Biochemist: The target is a bacterial cyclic nucleotide-binding domain-containing protein: MTPSEKIFSLKGILPFNRLRDSELILIAEITKYRSYAPGEKITSAGRILPKLYITIDGELTAEGPENGEKFPVPQVFGVESLLMDHPIIHSLSASEPGGANCLLINKGHFFTIMYECPELVIGFAETINYSPRIFFQILE

The starting nanobody, numbered sequentially along its chain, is: EVQLVESGGGLVQAGGSLGLSCSASGLTFSLLDNGWYRQAPGKQREFVARIRPLGGTRYADTVKGRFTISRDNAKNTVYLQMNSLKPEDTAVYYCSSQNILLKAYWGQGTLVTVSS

Structural biologist: Every structure and every effect on binding here comes from computation, not experiment.

Biochemist: Up, down or flat: predicted binding after S30H and L31F in the binder's CDR1?

Structural biologist: Down. S30 only grazes the target's L14, while L31 rests against the target's L14 and E126. The candidate has no reliable pose. Larger rings may crowd this spot, but I cannot separate the mutations.

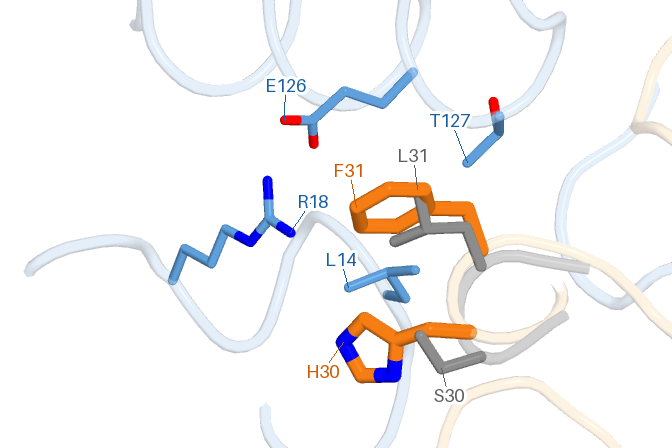
S30H and L31F near the target's L14, R18, E126 and T127, with old side chains gray, new ones orange and target residues blue. These views use one predicted model apiece and draw its polar contacts as dashes; a bond that most other predictions lack is treated as absent in the text.

Biochemist: True or false: R52K in CDR2 with Q98E in CDR3 weakens predicted binding.

Structural biologist: True, greatly. R52 hydrogen-bonds to the target's G58 backbone, forms a salt bridge with its E59 and touches its Q75. Q98 lies against the target's F71. No dependable pose remains. Lysine lacks arginine's broad hydrogen-bonding head, and glutamate puts charge beside an aromatic ring; either could hurt.

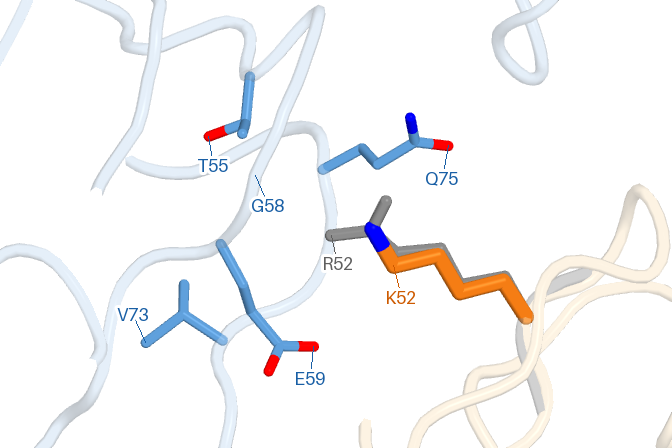
R52K, laid onto the earlier design's pose, near the target's G58, E59 and Q75.

Biochemist: Where does L102I, in CDR3, stand relative to the incumbent?

Structural biologist: Far behind in predicted binding. L102 nestles among the target's F71, V73, P74, F77 and H90, and the isoleucine candidate finds no convincing placement. Isoleucine is the same size but branches nearer the backbone, so this largely hydrophobic pocket probably selects for shape.

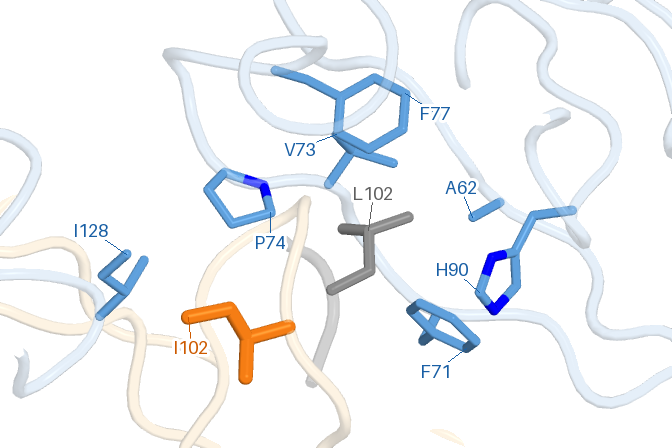
L102I, laid onto the earlier design's pose, near the target's F71, V73, P74, F77 and H90.

Biochemist: Suppose we introduce L101V next door. What happens?

Structural biologist: Predicted binding falls sharply. L101 leans on the target's E80 and I128, and with valine the pose becomes uncertain. The shorter side chain may not reach that surface.

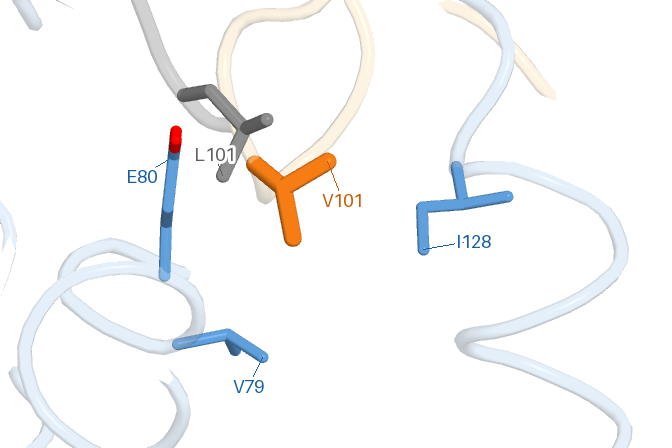
L101V beside the target's V79, E80 and I128.

Biochemist: Does L101F with K103I, both in CDR3, cost us anything?

Structural biologist: No, it gains predicted binding and becomes the incumbent. F101 keeps leucine's contacts with the target's E80 and I128 and also reaches V79. Neither K103 nor I103 touches the target consistently. Fuller hydrophobic coverage by the ring is plausible, but K103I could contribute indirectly.

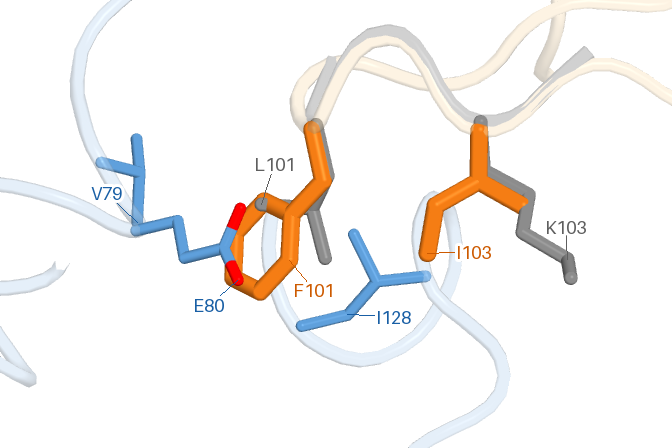
L101F and K103I, with the target's V79, E80 and I128.

Biochemist: Up, down or flat after L102W?

Structural biologist: Far down, in the prediction. Leucine's fit against the target's F71, P74, F77 and H90 gives way to an unreliable pose. Tryptophan is probably too bulky, which again suggests a pocket particular about shape.

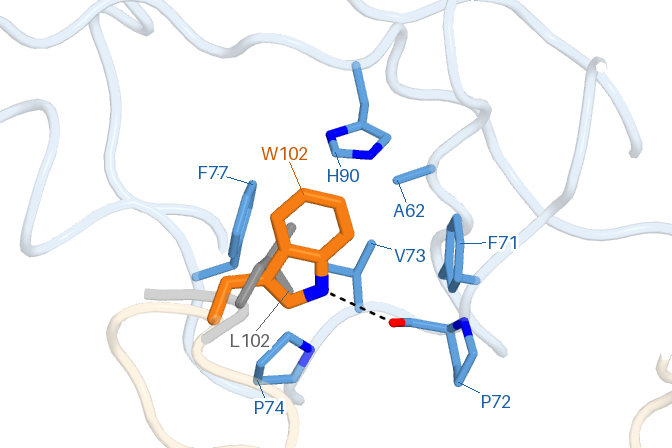
L102W among the target's F71, V73, P74, F77 and H90.

Biochemist: True or false: F29L, in CDR1, makes a weaker binder.

Structural biologist: False, it is predicted to be stronger, and we carry it forward. Neither residue makes steady contact with the target. Elsewhere, the binder's L32 loses touch with the target's T127, and R52 loses its salt bridge to the target's E59. The contacts don't explain the gain.

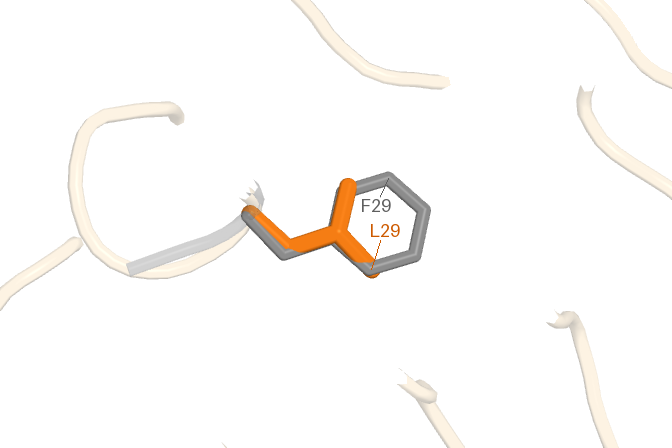
F29L, with no target residue close enough to draw.

Biochemist: Where does a candidate with R50M in CDR2 and F101L stand?

Structural biologist: Far behind the incumbent, as modelled. M50 retains arginine's contact with the target's P72 but, being uncharged, loses the salt bridge to E59. L101 gives up the target's V79. Meanwhile, R52 switches its hydrogen bond from the target's G58 backbone to that of V73. Lost charge pairing and reduced packing could both matter.

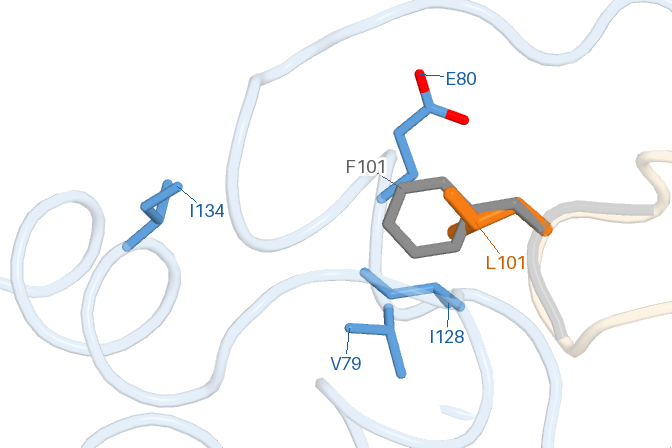
F101L beside the target's V79, E80 and I128.

Biochemist: And if we introduce Q98M?

Structural biologist: Predicted binding increases, making this the incumbent. Glutamine touches the target's F71; methionine keeps that contact and adds P74. A flexible, nonpolar side chain probably suits those rings better than a polar amide does.

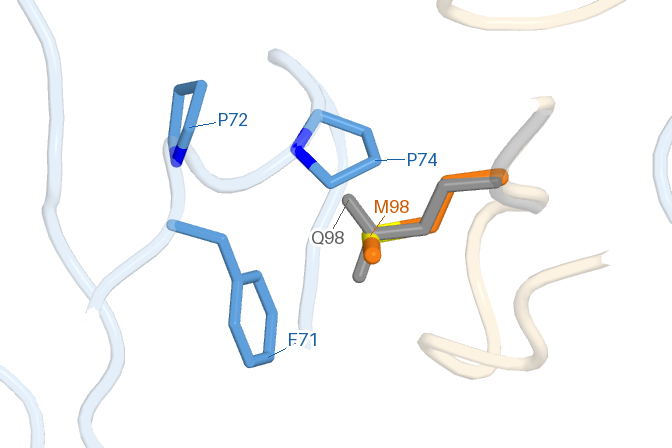
Q98M beside the target's F71, P72 and P74.

Biochemist: Does F101Y cost us anything?

Structural biologist: Yes, predicted binding is lost. Tyrosine still meets the target's V79, E80 and I128 and adds Y130, while the binder's L102 picks up the target's V73. The added contacts don't account for a loss. Perhaps the hydroxyl sheds water without finding a good partner.

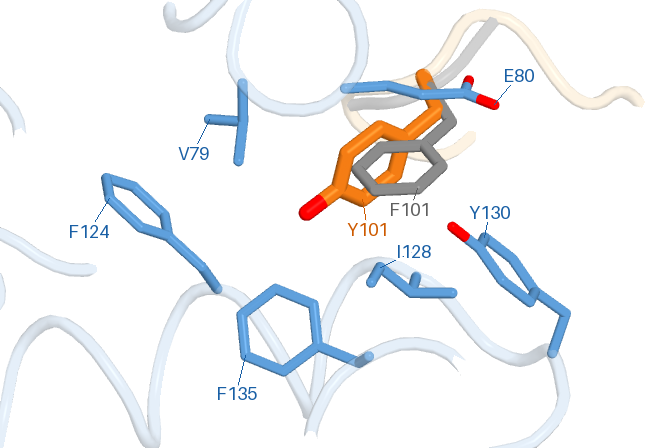
F101Y near the target's V79, E80, I128 and Y130.

Biochemist: Up, down or flat with R50S and R52K together?

Structural biologist: Predicted binding goes down steeply. S50 loses the salt bridge to the target's E59 and only brushes P72. K52 still touches the target's Q75 but loses the hydrogen bond to G58. This acidic patch seems to favor arginine's reach and hydrogen bonding, though neither arginine is changed alone.

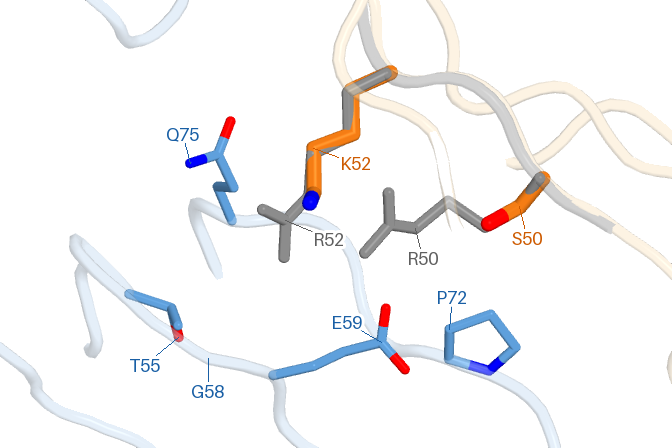
R50S and R52K near the target's G58, E59, P72 and Q75.

Biochemist: True or false: G26A, in CDR1, weakens binding.

Structural biologist: False; predicted binding barely shifts, and the incumbent stays. Glycine and alanine both just skim the target's N129, so an extra methyl at this edge apparently matters little.

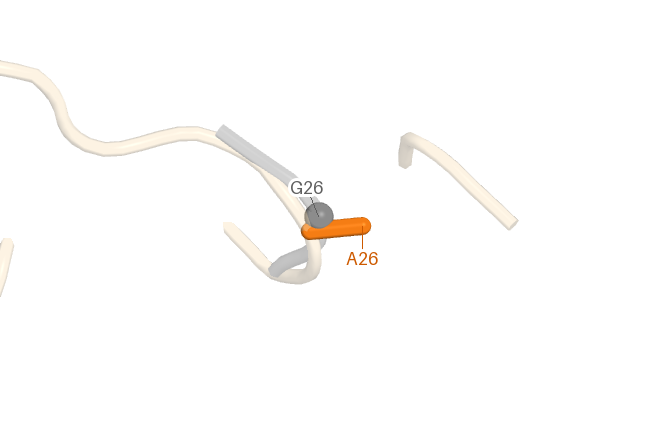
G26A, with no target residue near enough to be shown.

Biochemist: Where does L31Y with I100T, in CDR3, stand?

Structural biologist: Behind the incumbent in predicted binding. Y31 keeps the target's E126 but loses L14. I100 sits among the target's V76, V79, F124, T127 and I128. T100 packs only against V76, though it hydrogen-bonds with T127, including backbone to backbone. The binder's L102 also gains the target's V73. The new bonds apparently don't repay the lost packing, but either mutation could be responsible.

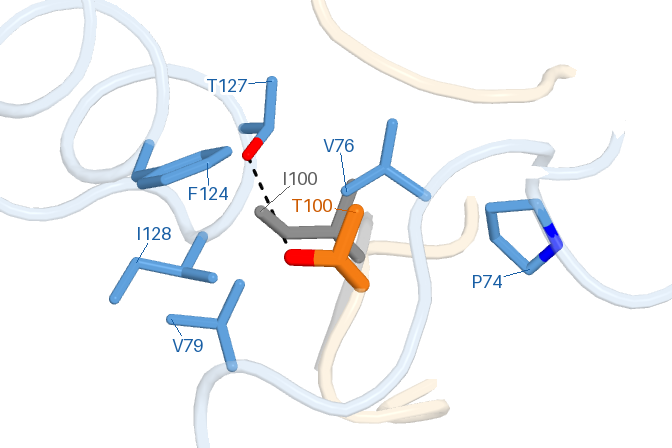
I100T near the target's V76, V79, F124, T127 and I128.

Biochemist: What happens if we introduce R58K in CDR2?

Structural biologist: Predicted binding stays put, so we keep the incumbent. Lysine, like arginine, lies against the target's E59 and forms a salt bridge with it. Either long, positive side chain seems sufficient here.

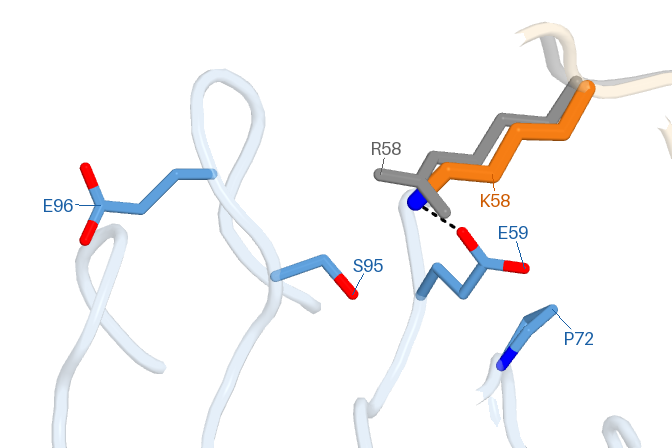
R58K near the target's E59, P72 and E96.

Biochemist: Does I100T on its own cost us anything?

Structural biologist: Yes, predicted binding drops. Threonine keeps the target's V76 but loses V79, F124, T127 and I128, and the hydrogen bonds to T127 don't appear this time. This mutation is enough for a loss without L31Y, probably because a smaller, polar side chain leaves a hydrophobic pocket underfilled.

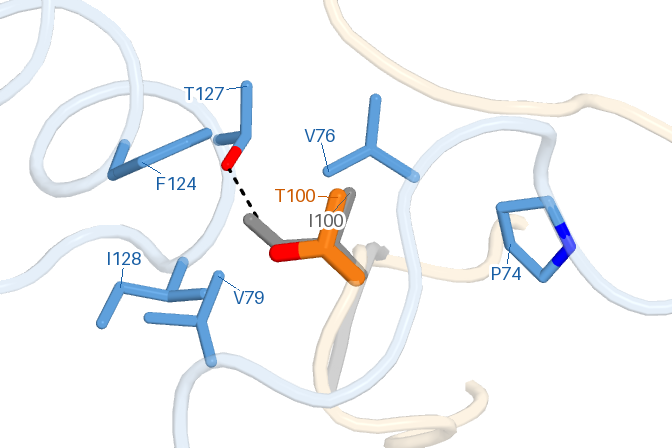
I100T alone, with the target's V76, V79, F124, T127 and I128.

Biochemist: Which design comes out best overall?

Structural biologist: The one carrying F29L, Q98M, L101F and K103I, which has a confidently modelled interface and is predicted to bind far better than the start: EVQLVESGGGLVQAGGSLGLSCSASGLTLSLLDNGWYRQAPGKQREFVARIRPLGGTRYADTVKGRFTISRDNAKNTVYLQMNSLKPEDTAVYYCSSMNIFLIAYWGQGTLVTVSS

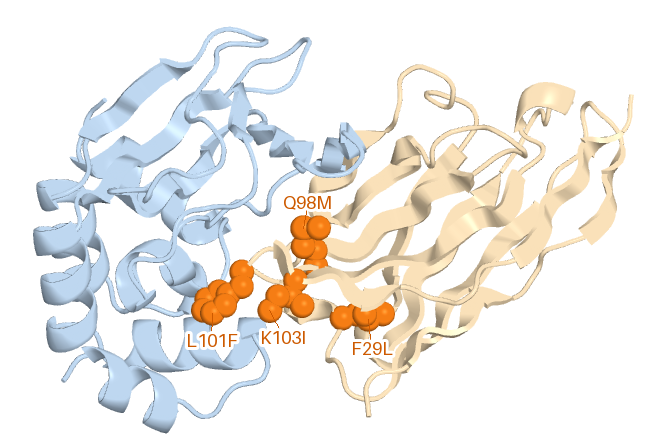
The final complex, with the target pale blue, the binder pale orange and side chains that differ from the start as orange spheres.

Biochemist: So what does this target want from a binder?

Structural biologist: The predictions favor a closely fitted hydrophobic CDR3: M98 against the target's F71 and P74, I100 against its V76, V79 and F124, F101 over its V79 and I128, and L102 between its F71, P74, F77 and H90.

In CDR2, they favor keeping R50 paired with the target's E59 and R52 bonded to its G58 backbone, with arginine or lysine at binder position 58. In CDR1, they favor L29, for reasons unclear, and retaining L31 against the target's L14. The binder's framework Q44 and R45 meet the target's N67 and E69, but their importance is untested.

The predictions argue against threonine at binder position 100, valine or tyrosine at 101, and isoleucine or tryptophan at 102. Removing the charge at 50 or putting rings at 31 also looks risky, though that evidence comes only from paired mutations.